Substitutions in a minibinder against HypA

The target was the hydrogenase maturation factor HypA from Eubacteriales.

Target sequence: MHEMSLMGGVFEVIGQTLSQHKIKRVLQVKLKVGELTNAEPDALQMAFEAFSKGTVCDGAELIIERVPVTGRCRSCHQEFKIKSLFFLCPNCSDNNIEVIEGEELLLESLEVE

Starting binder sequence: QRPGGNPRALILNPPPEEDEGLPPGAPGHVIVPIDPEKTPEELEEELRRKMRKARLSKKTRRKHLRRLRRFLRRIQ

Co-folded model of the target and the binder:
């Protein structure tokens, strides 16, 4: 499942953080998830529960902040939110568009006991 | 210590071939901790070191660096 693969990366980060800071309990995990990851929030929640079971993250809250896709026109340099699969500049109608935001998966914060 | 001092980390997944996902633990996953005391140049060098160790292709290294630079510009 795609969301399980993404959550595997998240828990690698969590594991590294825990090994550095003798943490007893994690209360909350906050993620920023780009819309181009195509990750479904409910599936990410299920994956989080599966990975967290039996660990210091068991029962922790997962907060998902979605990050919209932002493009930049290479011709006129305008930045705009991409709302469809049609990557056209709303200013000049050029189709030479660079994605500049919306692809990332970021562990934003851990709240610990 | 300070509120909200938890480390942030950018997780750079290998590029999918035509939007295919990769299994967990696939080669090319790179984690960049976003240390607020490090400069963008130091973070880029850390990414370069990790990518060299993982023996990522030139195409993937270029993409990951571009993604890190984009991210750093957005939070600056």
């Amino acid at each position: 499942m795609h969301e399980m693969s993404l959550m595997g990366g998240v828990f690698e980060v969590i594991g590294q953080t825990l090994s550095q800071h003798k943490i007893k309990r994690v209360l909350q995990v906050k993620l920023k998830v780009g819309e181009l990851t195509n990750a479904e929030p409910d599936a990410l929640q299920m994956a989080f529960e599966a990975f967290s079971k039996g660990t210091v993250c068991d029962g922790a809250e997962l907060i998902i902040e979605r990050v919209p896709v932002t493009g930049r026109c290479r011709s006129c340099h305008q930045e705009f939110k991409i709302k469809s699969l049609f990557f056209l500049c709303p200013n000049c109608s050029d189709n030479n568009i660079e994605v500049i935001e919306g692809e990332e998966l970021l562990l934003e914060s851990l709240e610990v006991e | 210590q300070r509120p909200g001092g938890n480390p942030r980390a950018l997780i750079l997944n290998p590029p999918p071939e035509e939007d295919e996902g990769l299994p967990p633990g696939a080669p090319g996953h790179v984690i960049v901790p976003i240390d607020p005391e490090k400069t963008p140049e130091e973070l880029e060098e850390e990414l370069r070191r990790k990518m060299r160790k993982a023996r990522l292709s030139k195409k993937t290294r270029r993409k990951h660096l571009r993604r890190l630079r984009r991210f750093l510009r957005r939070i600056q």

All structures and outcomes here were computed from models of the interface rather than measured.

When tyrosine was introduced in place of the binder's Leu10, with threonine in place of Arg67, the predicted complex was weaker. Leu10, on the second strand, had grazed target residues Glu104, Leu105 and Leu106, while Arg67, on the third helix, had brushed the target's Glu103. The variant could not be placed reliably, and neither substitution could be singled out. The starting binder remained the parent sequence.

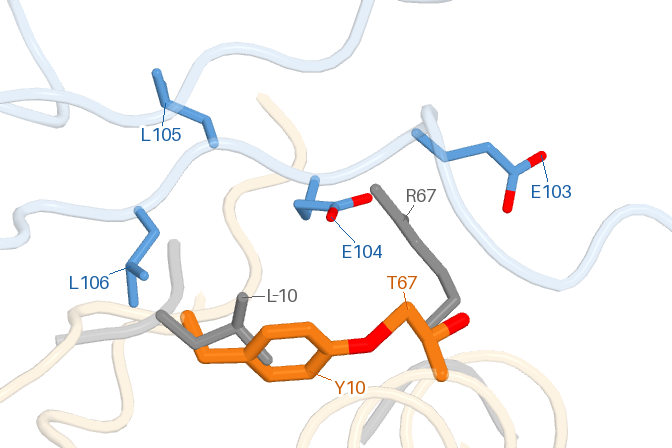
Tyrosine for Leu10 and threonine for Arg67, overlaid on the parent's pose, with old side chains gray, new ones orange and target residues Glu103 to Leu106 blue. Only one of the repeated predictions is pictured each time, with dashes for its possible hydrogen bonds; only those that persist from model to model count as bonds in the text.

For leucine in place of Gly5, on the binder's first strand, the computed call was no real difference. Glycine had made no lasting contact, whereas leucine lay against the target's His21, Ile23 and Val112 and formed a backbone hydrogen bond with its Leu110. Binder residues Pro7 and Arg67 also gained packing, while Arg8 lost its packing against target Glu108. The contacts did not explain why these gains brought no benefit, and the parent sequence stood.

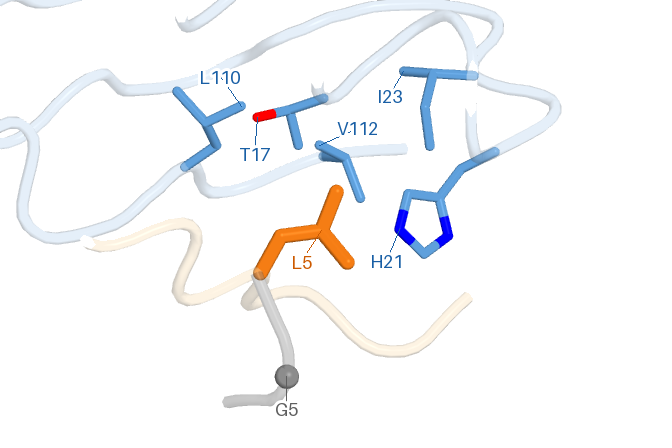
Leucine for Gly5, with the old binder overlaid on the new pose, beside target residues His21, Ile23, Leu110 and Val112.

Predicted affinity with isoleucine in place of Pro7 turned out lower. The proline, in the loop between the binder's first two strands, had rested on the target's Thr17, and the variant found no dependable binding position. Proline restricts the backbone, so its removal may have loosened a segment that already had two glycines nearby. The design was dropped.

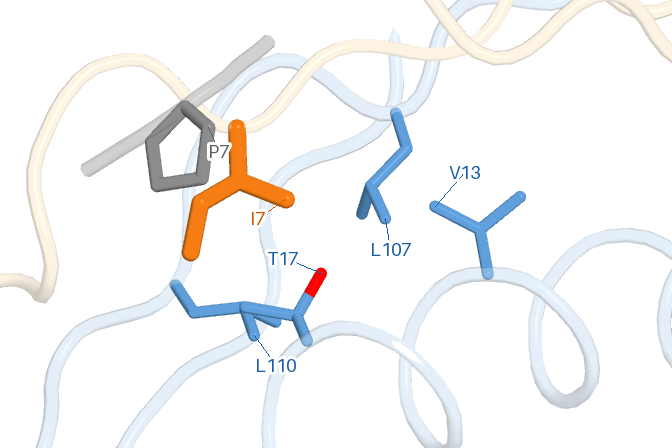
Isoleucine for Pro7, with target residues Val13, Thr17, Leu107 and Leu110.

With both leucine in place of Gly5 and isoleucine in place of Pro7, the binder's affinity was estimated to be higher than that of the parent sequence. Leu5 met the target's His21 and bonded to the backbone of its Leu110. Ile7 kept the contact with target Thr17, reached Leu110 and made a backbone hydrogen bond with Glu108.

Neither substitution had helped alone. Isoleucine has the amide hydrogen that proline lacks, and leucine may have steadied the chain enough to use it, extending the pairing along the target's strand. This design became the parent sequence.

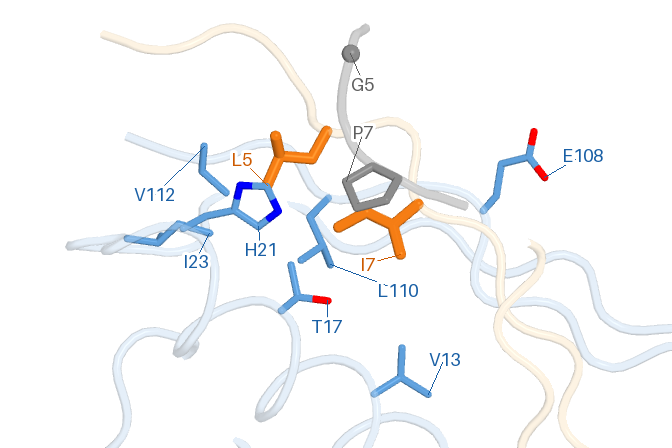
Leucine for Gly5 and isoleucine for Pro7, with target residues including Thr17, His21, Glu108 and Leu110.

Basically, leucine in place of Ala9 together with arginine in place of Leu10 pushed predicted binding sharply downward. On the binder's second strand, Ala9 had sat against the target's Val13 and paired with the backbone of its Leu107, while Leu10 had leaned on target Glu104. The variant gave no trustworthy arrangement from which to read new contacts. Either change might have disturbed the strand pairing, and neither was kept.

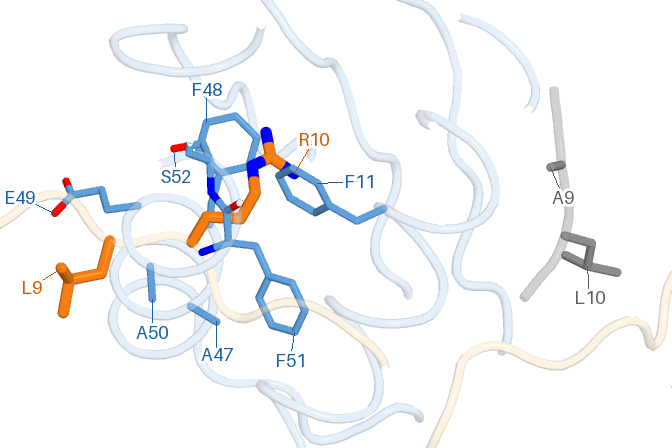
Leucine for Ala9 and arginine for Leu10, overlaid on the parent's pose, with target residues Phe11 and Ala47 to Ser52.

Arginine in place of the binder's Leu10, on its own, was expected to weaken binding greatly. Again the binder had no well-defined position, so this substitution was damaging even without the change at Ala9. A positive charge near the target's Glu104 might have looked attractive, but the site seemed to prefer a moderately sized aliphatic side chain, a reading also compatible with the earlier tyrosine design. Leu10 stayed.

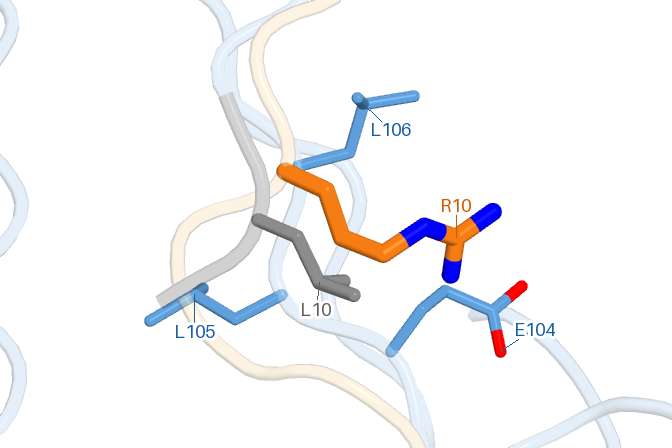
Arginine for Leu10, with target residues Glu104, Leu105 and Leu106.

When lysine was introduced in place of Arg74, on the binder's third helix, the modelled complex was weaker. Lysine preserved the salt bridge to the target's Glu101 but not the packing against it, and binder Ile11 lost contact with target Val10. Charge alone was apparently insufficient, perhaps because arginine's broad, flat guanidinium group covered this acidic surface better. Arg74 was retained.

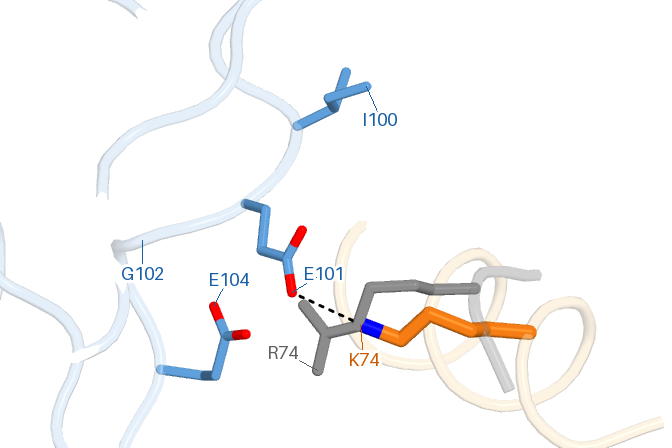
Lysine for Arg74, with target residues Ile100, Glu101, Gly102 and Glu104.

For arginine in place of Pro3, on the binder's first strand, the computed call was much better. Proline had only skimmed the target's Val112. Arginine packed against that valine, formed a backbone hydrogen bond with it and also bonded to the backbone of target Lys22. It made no salt bridge, so the gain probably owed more to longer strand pairing and closer packing than to charge. This design became the parent sequence.

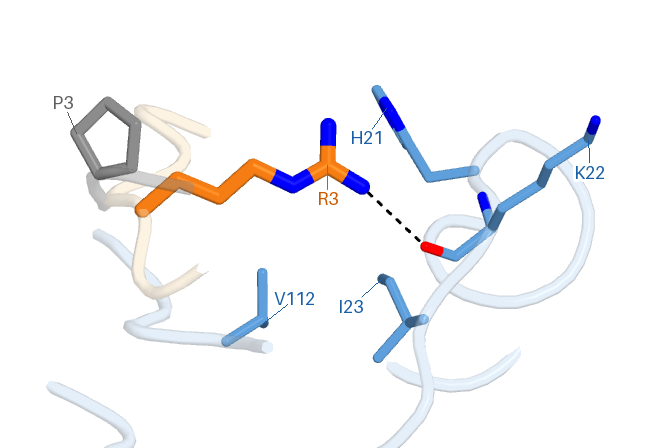
Arginine for Pro3, with target residues His21, Lys22, Ile23 and Val112.

Predicted affinity with aspartate in place of Glu37 turned out essentially unchanged. This binder loop position had no persistent contact with the target before or after, so shortening the side chain while keeping its charge presumably mattered little. The parent sequence kept its glutamate.

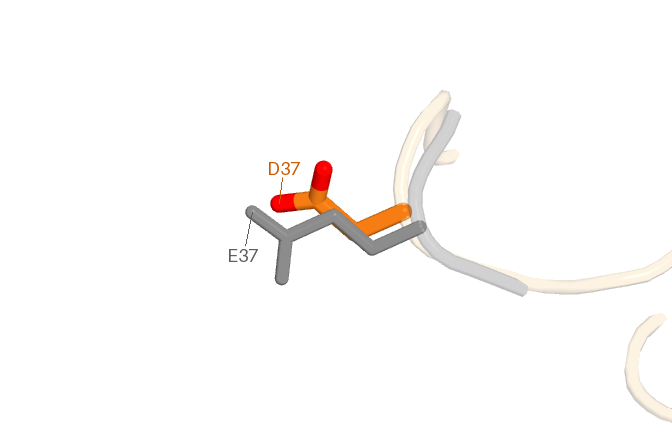
Aspartate for Glu37, with no target residue near enough to be drawn.

With lysine in place of Asn13 and tyrosine in place of Arg70, the binder's affinity was estimated to be far below that of the parent sequence. Asn13, in a loop, had hydrogen-bonded to the target's Ser5 and touched its Leu6, both of which lysine merely grazed. Arg70, on the third helix, had formed a salt bridge with target Glu103 and a hydrogen bond to the backbone of Val99. Tyrosine instead lay against target Ile100 and Glu101.

Binder Lys63 picked up a salt bridge to Glu103, but Ile11 lost part of its packing on the target helix. The lost polar bonds and packing plausibly outweighed the gains, though the cost could not be divided between the substitutions. Both were discarded.

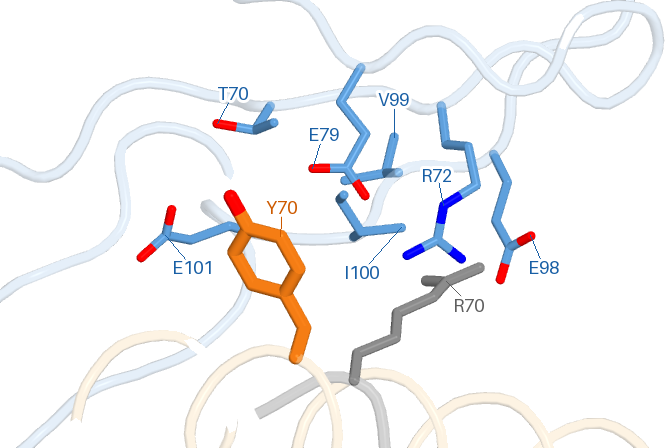
Tyrosine for Arg70, with target residues including Glu98, Val99, Ile100 and Glu101.

Phenylalanine in place of both Leu5 and Ala9 in the binder pushed predicted binding steeply downward. Both positions kept their backbone hydrogen bonds and packing partners, and Phe5 added the target's Ile23. However, binder Ile11 lost contact with target Gly9 and Val13, and binder Asn13 lost its bond to Ser5. A ring where alanine had fitted may have propped the strand away from the target helix, although Phe5 could also have contributed. The parent sequence was unchanged.

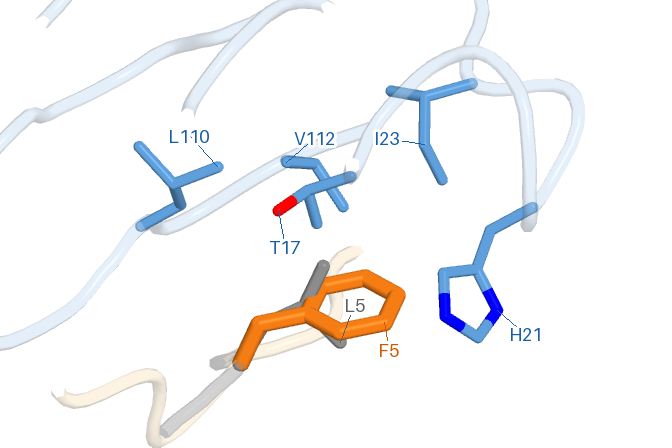
Phenylalanine for Leu5, with target residues Thr17, His21, Ile23, Leu110 and Val112.

Methionine in place of the binder's Ile11, with tyrosine in place of Arg74, was expected to weaken binding severely. Ile11 had nestled among the target's Gly9, Val10, Val13 and Leu105 while pairing with the Leu105 backbone, and Arg74 had formed salt bridges with target Glu101 and Glu104. The variant's placement was too uncertain to interpret. Trading a branched anchor for a flexible chain, removing the positive charge, or both could have been responsible, and neither substitution went forward.

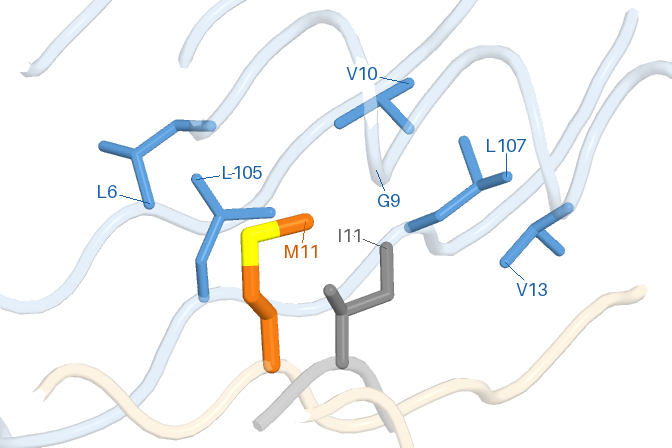
Methionine for Ile11, with target residues including Gly9, Val10, Val13 and Leu105.

When leucine in place of Ile11 and phenylalanine in place of His29 were introduced into the binder, the predicted complex was weaker. Leu11 held the isoleucine's contacts except the one with target Val13. His29, in a loop, had touched the target's Gly9 and hydrogen-bonded to its Glu12, whereas phenylalanine spread over target Ser5, Leu6 and Gly9 without that bond. Binder Asn13 also lost its bond to Ser5. The added nonpolar contact apparently did not repay these losses, and the parent sequence stood.

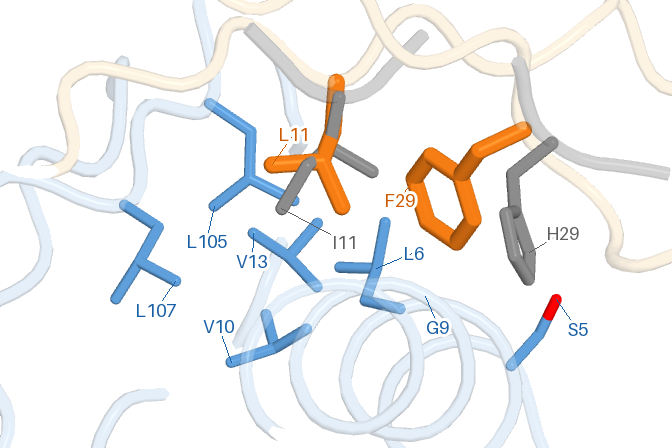
Leucine for Ile11 and phenylalanine for His29, with target residues including Ser5, Leu6, Gly9, Val13 and Leu105.

For leucine in place of the binder's His29, the computed call was worse. Leucine could not hydrogen-bond to the target's Glu12 and only brushed its Ser5 and Gly9. Binder Ile31 gained contact with Gly9, but Ile11 lost its packing on Gly9 and Val13, and Asn13 its bond to Ser5. Together with the phenylalanine design, this suggested that a polar ring helped seat the binder on the target helix. His29 stayed.

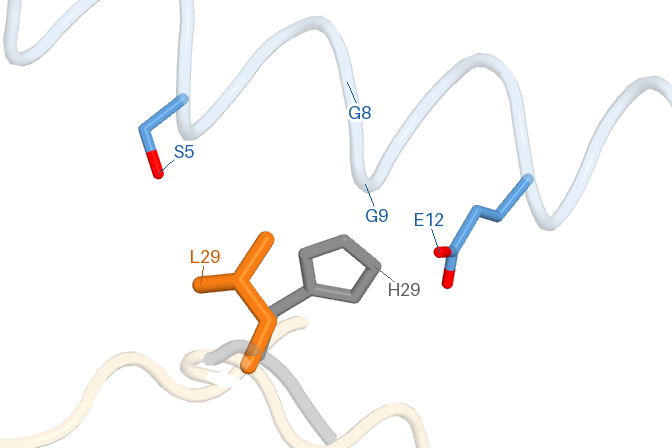
Leucine for His29, with target residues Ser5, Gly8, Gly9 and Glu12.

Predicted affinity with asparagine in place of the binder's Leu5 and histidine in place of Arg70 turned out far lower, and no convincing bound arrangement emerged. Leu5 had packed against the target's His21 and Val112, a role poorly suited to a small polar amide. Histidine, shorter than arginine and mostly neutral, was unlikely to reproduce the bonds to target Val99 and Glu103. Either loss could have mattered, and both substitutions were set aside.

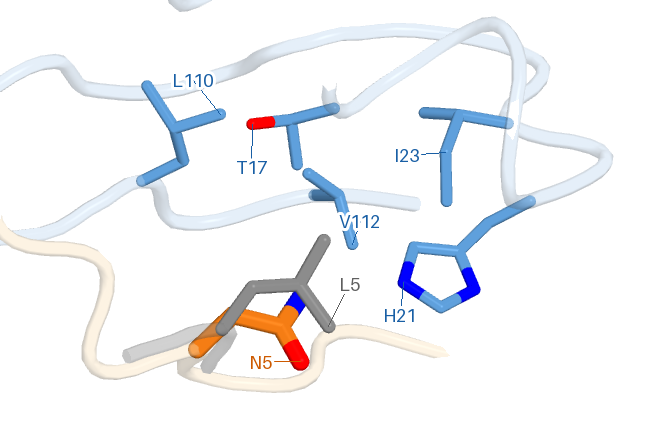
Asparagine for Leu5, with target residues Thr17, His21, Ile23, Leu110 and Val112.

With valine in place of Gly4 and proline in place of Gly28, the binder's affinity was estimated to be higher than that of the parent sequence. Gly4, on the first strand, had made only glancing contact with the target's Leu110 and Glu111, while valine settled against Glu111. Binder loop position 28 had no steady contact either way. Binder Ile7 lost contact with target Thr17, and Asn13 its bond to Ser5. Valine's preference for strands and proline's stiffening of the loop could each have helped, and both were kept.

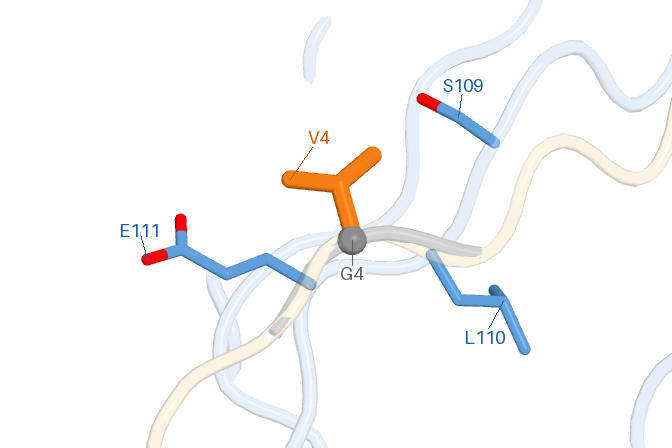
Valine for Gly4, with target residues Ser109, Leu110 and Glu111.

That design was the best overall, carrying Arg3, Val4, Leu5, Ile7 and Pro28. Its interface was modelled with confidence, and it was predicted to bind far better than the starting binder.

Final sequence: QRRVLNIRALILNPPPEEDEGLPPGAPPHVIVPIDPEKTPEELEEELRRKMRKARLSKKTRRKHLRRLRRFLRRIQ

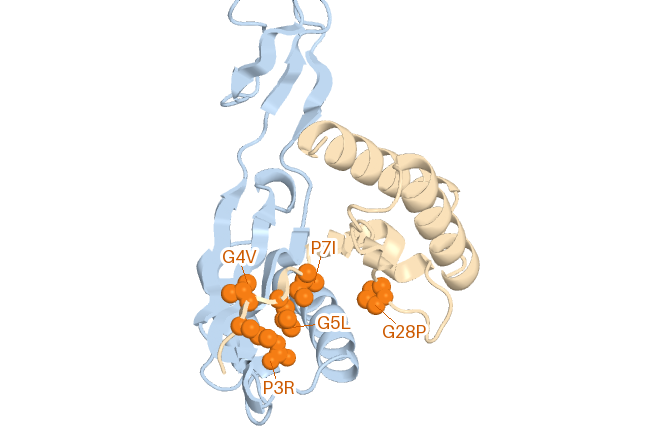
The whole final complex, with the target pale blue, the binder pale orange and side chains that differ from the start as orange spheres.

Overall, the predictions favored a binder that paired its backbone along the target's strand from Leu105 to Val112, through binder positions 3, 5, 7, 8, 9 and 11. At the N-terminal end, they favored replacing proline and glycine with residues better suited to pairing and packing: arginine at 3, leucine at 5 together with isoleucine at 7, and possibly valine at 4. Farther along, they favored keeping a small Ala9 and a branched Ile11 against the target helix, an aliphatic Leu10 between them, and a polar His29 nearby.

On the binder's third helix, the models preferred Arg70 facing the target's Glu103 and Val99 backbone, and Arg74 facing its Glu79 and Glu101. The clearest things to avoid in the binder were arginine at 10, lysine at 74, leucine at 29, and isoleucine at 7 while position 5 remained glycine. Designs that added aromatic rings at the interface also fared worse, although each carried two substitutions, so no single ring could be blamed.